A minibinder against a DUF1987 domain-containing protein from a Bacteroidota bacterium

The target, a DUF1987 domain-containing protein, has the sequence: MAFHLSPTLHTPEMRLSTADNRLVLRGVCFPENSLELFRPLRTYLEENLSALLLKPLEVYVELSYINSSSQRELYRLLYDFLQKGGQVKLIIYEGEEDDELEDLRHVVHGLEHLSGITVEYRPGHYGEPASSPSA

The starting binder has the sequence: NNREEKKRKFSLIATRLIKRILKKYFKDNINEEYDKVFSRVYDRAMKYFDEKYDENPDIEVDDIVDDEFEKFLEESAKEVIKELQ

Predicted complex (target, then binder):
């Protein structure tokens, strides 16, 4: 079971896999209405909460820009998930330049002290994960 | 699609340049005004890309991102900031 929203000029690709416990956000994020952009993702996460609580949710973020209202929506999405007993492994891709993460740091600073979340910064780009290994 | 692939690469570079330019005006204050200015300058940059690509679909992103483009972004930022005052 998976959620997928295709990217636009102003909005990111959003992909949430219940099977992999993985959320991926890639591109840019400055919609005219951040609440409406995030609403389908929030609804899907809420509808699948029991499954997503079984192990840490891996959240991969590769955004070159995220506006203020979307920062608040991403924060709220992750904060609410943590408050419901979720665990998050937040992986942020730094891009090629040192200052590309300034806007995402506002989200991280609000979350990093909460129980249940770890934050990792990675160089490079998000690659598609390999199929889950079989035993 | 060649346009979409090049536009994604261009978007990353343009975003970085716009942020650097806007830091001169907003410093570390990423607020609602910053967001409005960014969005409008970004749209102008994407239109700039589409025009260059329409003229030459084989153009490389590094050839679009030159001193002329940076000057275009600087002028666009100034115009947008003035319009929003």
């Amino acid at each position: 079971m998976a959620f997928h929203l295709s990217p636009t000029l102003h909005t990111p690709e959003m992909r949430l896999s219940t099977a992999d416990n993985r959320l991926v956000l890639r591109g840019v994020c400055f919609p005219e209405n951040s609440l409406e952009l995030f609403r389908p993702l929030r609804t899907y996460l809420e509808e699948n909460l029991s499954a997503l609580l079984l192990k840490p949710l891996e959240v991969y973020v590769e955004l070159s820009y995220i506006n203020s209202s979307s920062q608040r929506e991403l924060y709220r999405l992750l904060y609410d998930f943590l408050q419901k007993g979720g665990q998050v492994k937040l992986i942020i891709y730094e891009g090629e330049e040192d200052d590309e993460l300034e806007d995402l740091r506002h989200v991280v600073h609000g979350l990093e002290h909460l129980s249940g979340i770890t934050v990792e910064y990675r160089p490079g780009h998000y690659g598609e994960p390999a199929s889950s290994p079989s035993a | 699609n060649n346009r979409e692939e090049k536009k994604r690469k261009f978007s990353l570079i343009a975003t970085r340049l716009i942020k650097r330019i806007l830091k001169k005006y907003f410093k570390d204050n990423i607020n609602e005004e910053y967001d409005k200015v960014f969005s409008r300058v970004y749209d102008r940059a994407m239109k700039y890309f589409d025009e260059k690509y329409d003229e030459n679909p084989d153009i490389e992103v590094d050839d679009i991102v030159d001193d002329e483009f940076e000057k275009f972004l600087e002028e666009s930022a100034k115009e947008v900031i003035k319009e929003l005052q």

All structures and binding changes described here are computed predictions, not measurements.

The p.Phe38Trp + p.Asp43His mutant, set against the starting design, is predicted to be a much weaker binder. In the binder's second helix, Phe38 originally rests against target Phe30 and Tyr65, while Asp43 hydrogen-bonds to target His10. The mutant cannot be placed reliably on the target, so neither new side chain has contacts to interpret.

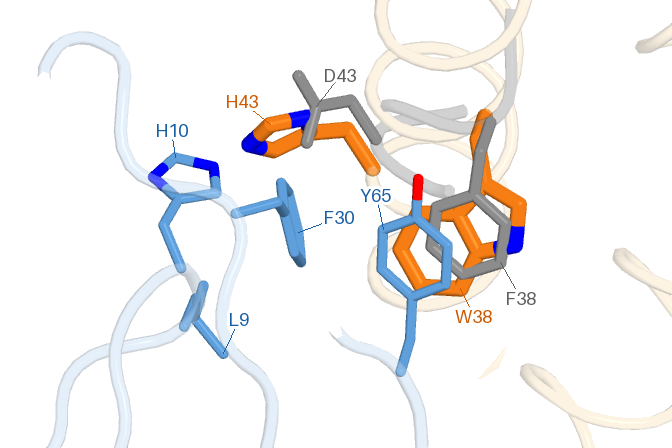
The p.Phe38Trp + p.Asp43His swaps near target Leu9, His10, Phe30 and Tyr65, with old side chains gray, new ones orange and target residues blue. These views use one predicted model apiece and draw its polar contacts as dashes; the description keeps to bonds found in a majority of the models.

The pair p.Lys19Leu + p.Asp28Glu is likely detrimental to binding relative to the working design, still the starting sequence. Lys19, in the binder's first helix, hydrogen-bonds to the backbone of target Ser64 and Glu100, forms a salt bridge with Asp103 and lies against Tyr65. Leucine keeps only the Tyr65 contact. In the binder's loop, Glu28 escapes the closeness of Asp28 to the like-charged target Glu102, but neither this nor new salt bridges elsewhere appear to compensate.

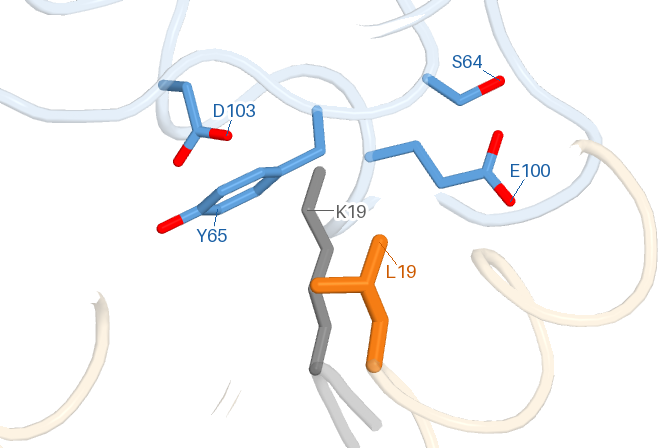
The p.Lys19Leu swap with target Ser64, Tyr65, Glu100 and Asp103.

Introduced into the working design, p.Ser39Tyr impairs predicted binding. The serine, in the second helix, only grazes target Phe30, whereas tyrosine reaches His10, Phe30 and Glu32 and hydrogen-bonds to His10. However, binder Lys19 loses its bond to target Glu100, and binder Ile30 leaves target Glu102 and Asp103. The larger ring may win local contacts by unsettling the fit elsewhere.

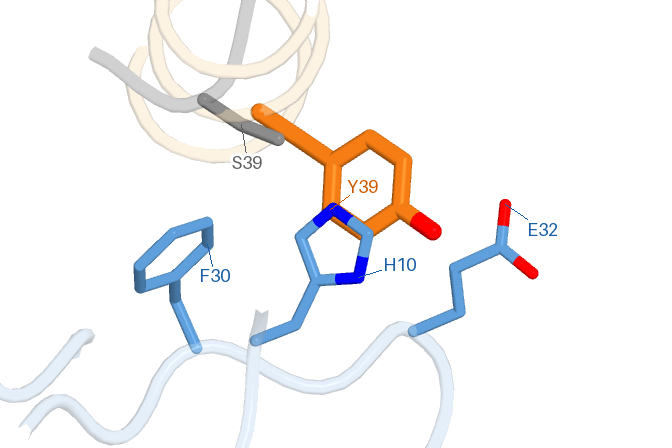
The p.Ser39Tyr swap with target His10, Phe30 and Glu32.

For modelled binding, p.Lys19Met + p.Phe38Met + p.Tyr42Val is strongly detrimental. It removes the charged tip of binder Lys19 and two aromatic rings, including that of binder Tyr42, which contacts target Leu9, His10 and Phe30 and hydrogen-bonds to the Leu9 backbone. No dependable arrangement of the complex emerges, and the loss cannot be assigned to any one swap.

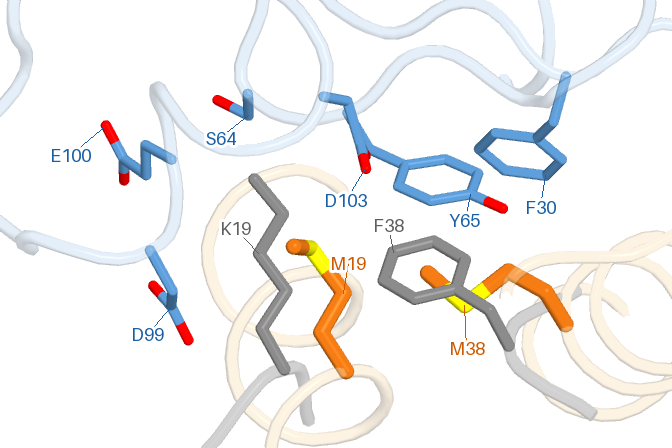
The p.Lys19Met and p.Phe38Met swaps with target Phe30, Ser64, Tyr65, Glu100 and Asp103.

The p.Met46Gln mutant is expected to bind worse. Glutamine at this second-helix position makes fuller contact with target Leu9 than methionine does, but a polar amide is a poor partner for leucine. Binder Arg8 also comes close to target Arg26, a possible source of repulsion.

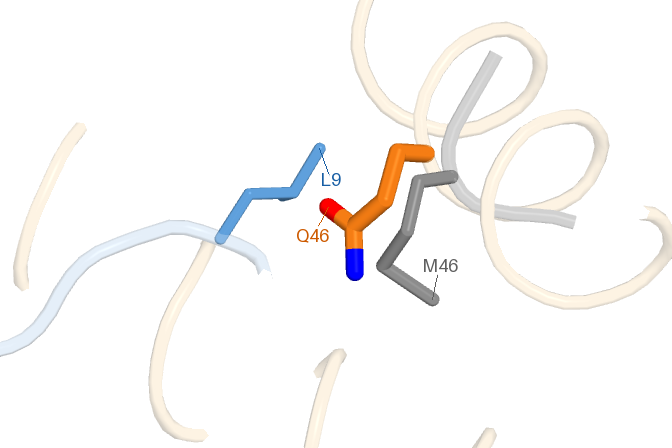
The p.Met46Gln swap beside target Leu9.

The p.Phe38Trp mutant, compared with the working design, is a far weaker binder in the prediction. As in the first mutant, its position on the target is unresolved, so this swap suffices for a large loss without the change at binder position 43. The space beside target Phe30 and Tyr65 is probably too tight for tryptophan's double ring.

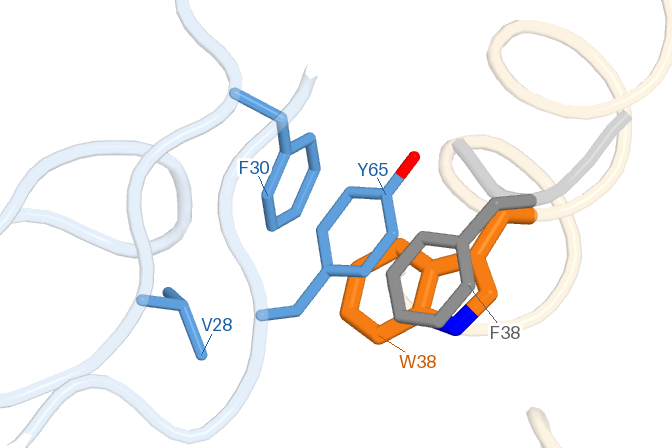
The p.Phe38Trp swap with target Val28, Phe30 and Tyr65.

On its own, p.Lys19Leu is likely detrimental to binding. Leucine again touches target Tyr65 but cannot supply the two backbone hydrogen bonds or the salt bridge to Asp103. This acidic part of the target seems to need lysine's amino group as well as its hydrocarbon stem.

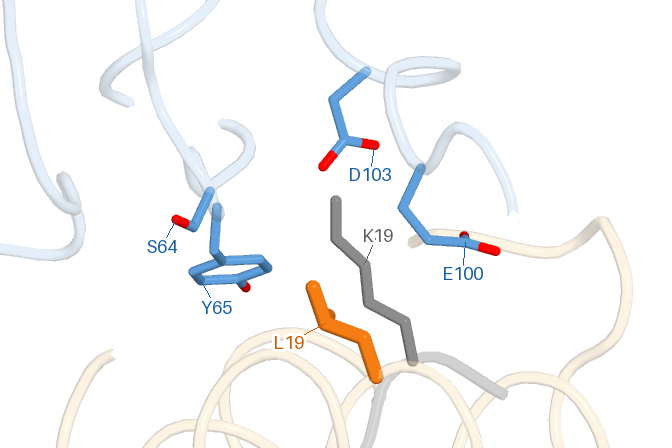
The p.Lys19Leu swap with target Ser64, Tyr65, Glu100 and Asp103.

Placed in the working design, p.Arg16His + p.Tyr34Phe leaves predicted binding about the same. In the first helix, Arg16 lies against target Glu97, while histidine instead hydrogen-bonds to Glu100, whose backbone loses its bond to binder Lys19. In the second helix, Phe34 meets target Tyr65 just as Tyr34 does, suggesting that the hydroxyl is dispensable. The pair is not retained.

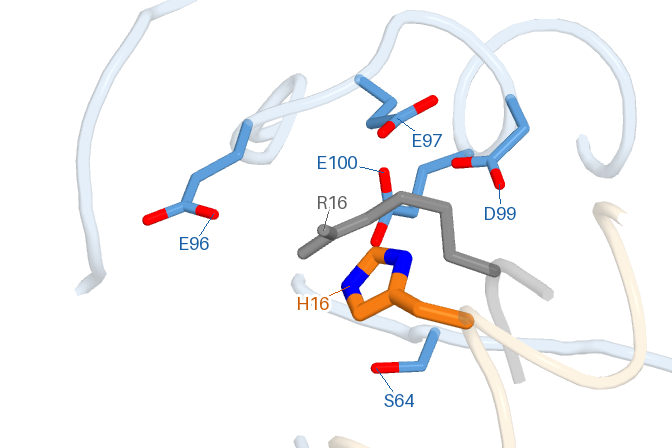
The p.Arg16His swap with target Ser64, Glu96, Glu97, Asp99 and Glu100.

For predicted binding, p.Lys19Tyr is highly detrimental. The complex has no trustworthy geometry from which to read new contacts. Tyrosine lacks the positive charge that pairs with target Asp103, and its rigid ring may also fit badly where the flexible lysine reaches the target backbone.

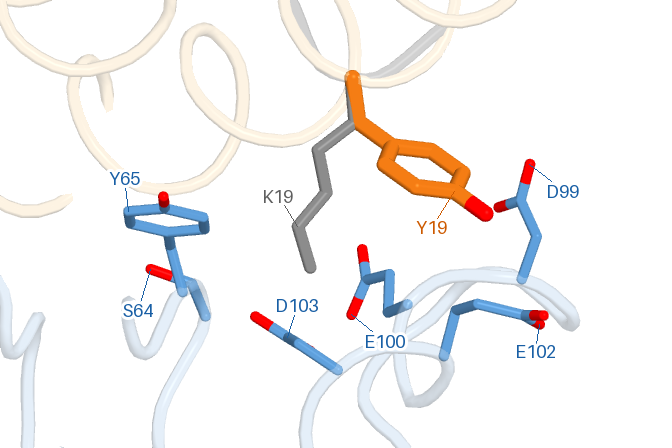
The p.Lys19Tyr mutant laid onto the earlier design's pose, with target Ser64, Tyr65, Glu100 and Asp103.

The p.Leu12Ala + p.Lys19Phe + p.Ile30Pro mutant binds worse in the model. Binder position 12 only brushes target Ser64 with either side chain. Phe19 leans on target Glu100 without any of lysine's polar bonds, and Pro30 gives up the loop's contacts with target Glu102 and Asp103. The result fits the other losses of Lys19, though all three swaps may contribute.

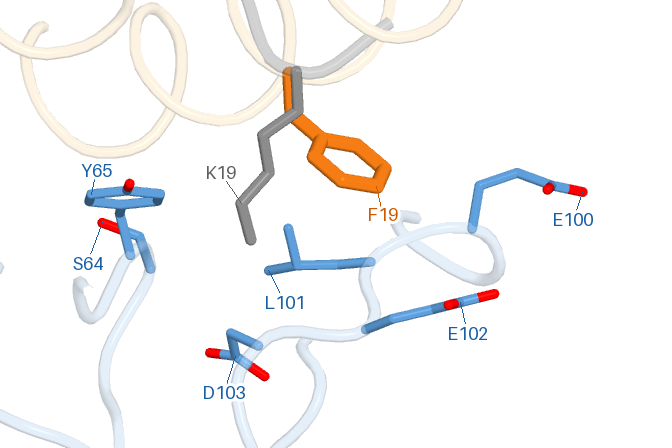
The p.Lys19Phe swap with target Ser64, Tyr65, Glu100 and Asp103.

The p.Tyr34Phe + p.Tyr42His mutant, set against the working design, is predicted to be a stronger binder. Binder Phe34 stays against target Tyr65, which binder Ile30 now also reaches. His42 keeps only the contact with target Phe30, dropping those with Leu9 and His10, and binder Asp43 loses its bond to His10. These contacts do not readily explain the gain. The earlier neutral pair containing Phe34 hints that His42 matters, but does not isolate it. Both swaps enter the working design.

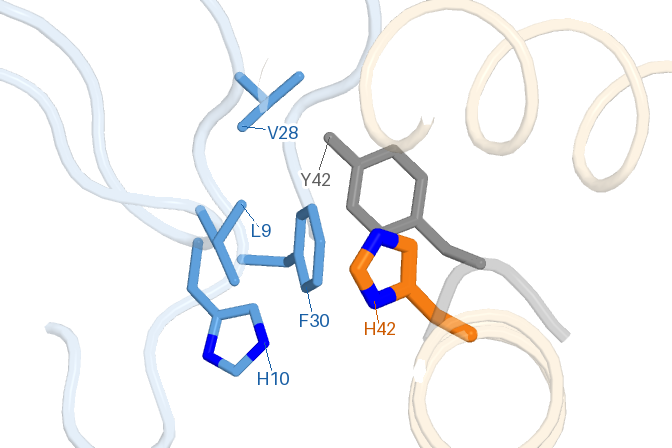
The p.Tyr42His swap with target Leu9, His10, Val28 and Phe30.

Relative to this new working design, p.Phe38Met is likely beneficial for binding and is carried forward. Methionine keeps the contact with target Tyr65 and releases Phe30, while binder Ser11 gains a hydrogen bond to the backbone of target Leu9 and binder Leu12 meets target Gly27. A slimmer, flexible side chain may let the first helix settle closer, consistent with the cost of tryptophan here. The earlier loss with Met38 came in a different background, alongside swaps at binder positions 19 and 42.

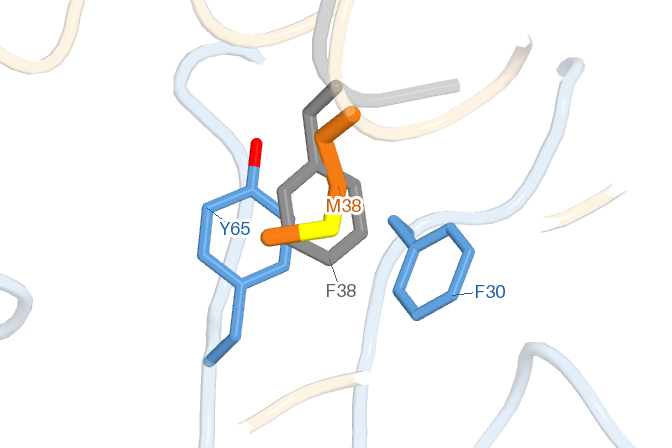
The p.Phe38Met swap with target Phe30 and Tyr65.

Added to the working design, p.Arg8Met + p.Thr15Val + p.Ser39Ala boosts predicted binding, and all three swaps are kept. In the first helix, Met8 lies along target Thr8 and Leu9, whereas arginine touched Pro7. Val15 preserves threonine's contacts with target Val28 and Tyr65 and adds Phe30. Neither serine nor alanine at binder position 39 makes a lasting contact. Better matching of nonpolar surfaces plausibly outweighs the lost bond from binder Ser11 to target Leu9, but the credit cannot be divided.

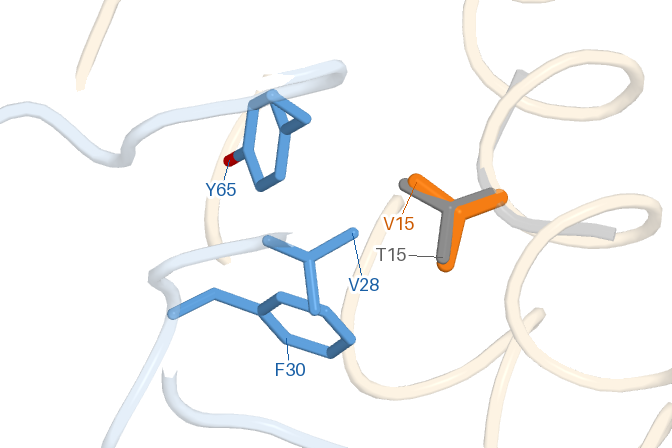
The p.Thr15Val swap with target Val28, Phe30 and Tyr65.

For computed binding, p.Leu12Asp + p.Phe34Tyr + p.Asp35Asn is strongly detrimental. Asp35, in the binder's second helix, hydrogen-bonds to target Tyr65 and to both the side chain and backbone of Ser68, and rests against Asn67. Asparagine replaces all this with a bond to target Ser69. Binder Tyr34 scarcely reaches target Tyr65, Asp12 loses leucine's light contacts, and Lys7 and Met8 part from target Leu9. Losing the aspartate's network is a plausible cause, as is putting a charge near target Val28.

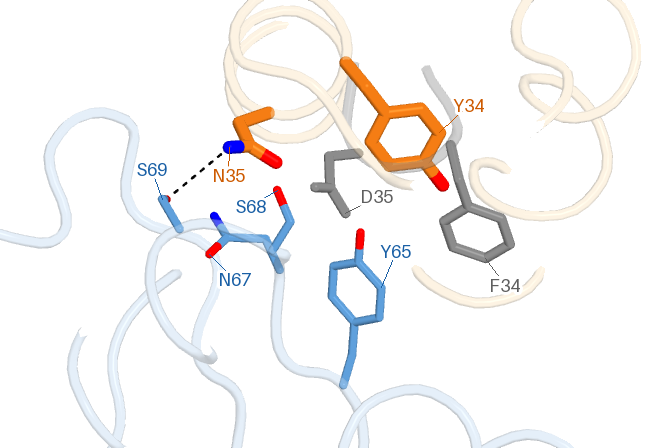
The p.Asp35Asn and p.Phe34Tyr swaps with target Tyr65, Asn67, Ser68 and Ser69.

The p.Arg16Lys + p.Asp28Asn + p.Ile30Arg mutant is expected to bind about as well as the working design. Binder Arg30 turns isoleucine's contact with target Asp103 into a salt bridge, while Lys16 still touches target Ser64 but loses arginine's hydrogen bond to it. Binder position 28 remains at the fringe of target Glu102. The changes may offset one another, and none is kept.

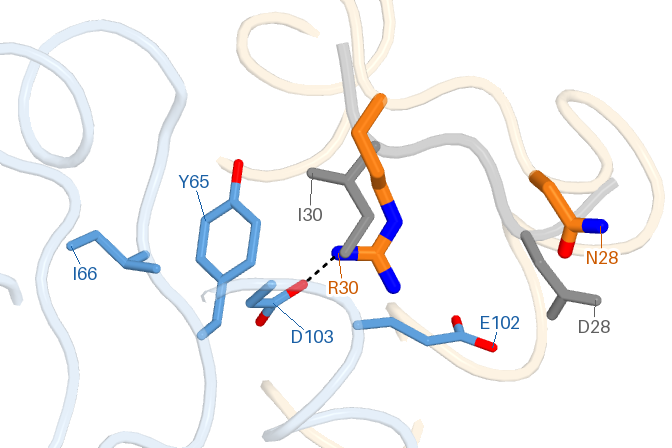
The p.Ile30Arg and p.Asp28Asn swaps with target Tyr65, Ile66, Glu102 and Asp103.

The p.Arg16Tyr + p.Glu32Asp + p.Asp35Val mutant, compared with the working design, is predicted to be a much weaker binder. The swaps replace binder Arg16, which bonds to target Ser64, shorten binder Glu32, which pairs with target Arg72, and remove the carboxylate of Asp35. No reliable binding mode remains. Valine cannot reproduce aspartate's side-chain hydrogen bonds, which again points to position 35 without singling it out.

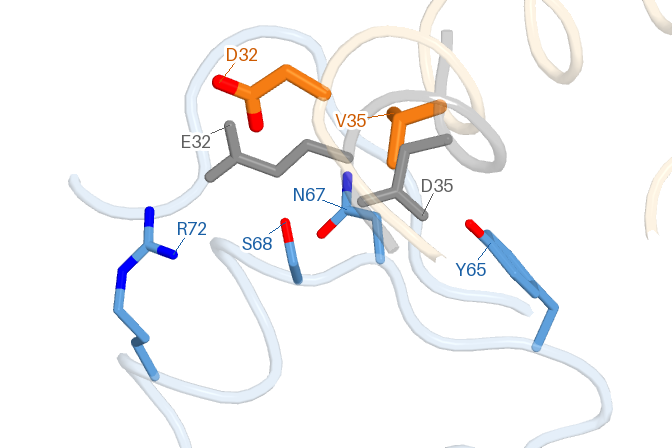
The p.Asp35Val and p.Glu32Asp swaps with target Tyr65, Asn67, Ser68 and Arg72.

The combination p.Ile30Arg + p.Asn31Gly + p.Glu51Lys is likely neutral for binding. Binder Arg30 again pairs with target Asp103, but the bridge from binder Glu32 to target Arg72 disappears, perhaps cancelling any benefit. Loop position 31 only skims target Ser68 before and after, and position 51 in the second helix makes no persistent contact. The working design is unchanged.

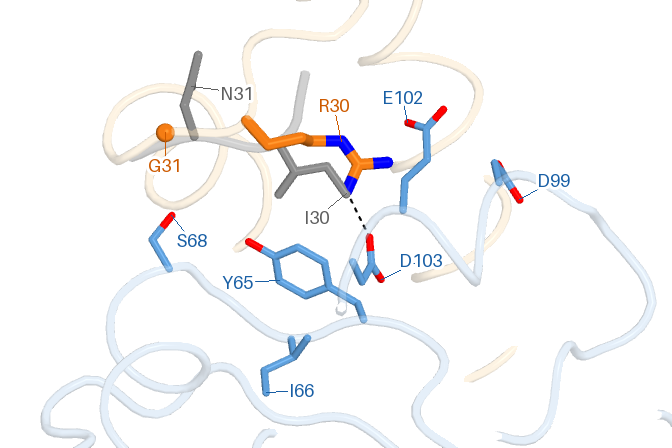
The p.Ile30Arg and p.Asn31Gly swaps with target Tyr65, Ser68, Glu102 and Asp103.

The best design carries p.Arg8Met + p.Thr15Val + p.Tyr34Phe + p.Phe38Met + p.Ser39Ala + p.Tyr42His. It is predicted to bind far better than the starting design, with a confidently modelled interface.

Its sequence is: NNREEKKMKFSLIAVRLIKRILKKYFKDNINEEFDKVMARVHDRAMKYFDEKYDENPDIEVDDIVDDEFEKFLEESAKEVIKELQ

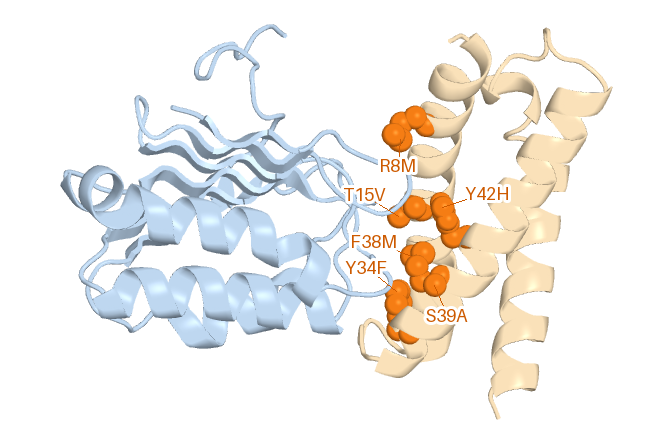
The final complex, with the target pale blue, the binder pale orange and side chains that differ from the start as orange spheres.

Against this target, the predictions favor two polar anchors around a nonpolar center. Binder position 19 is best served by lysine, which reaches the backbone of target Ser64 and Glu100 and the charge of Asp103. Position 35 appears to need aspartate for target Tyr65 and Ser68, although it is only ever changed together with other positions. Binder Val15, Phe34 and Met38 surround target Tyr65, Val15 and His42 meet Phe30, and Met8 and Met46 cover Leu9.

The predictions disfavor nonpolar or aromatic replacements for binder Lys19, tryptophan at 38, tyrosine at 39 and glutamine at 46. Mutants adding a salt bridge from position 30 show no net predicted gain. Side chains of moderate size that suit the target's nonpolar patches and leave both anchors intact fare better than bulky ones that simply touch more of its surface.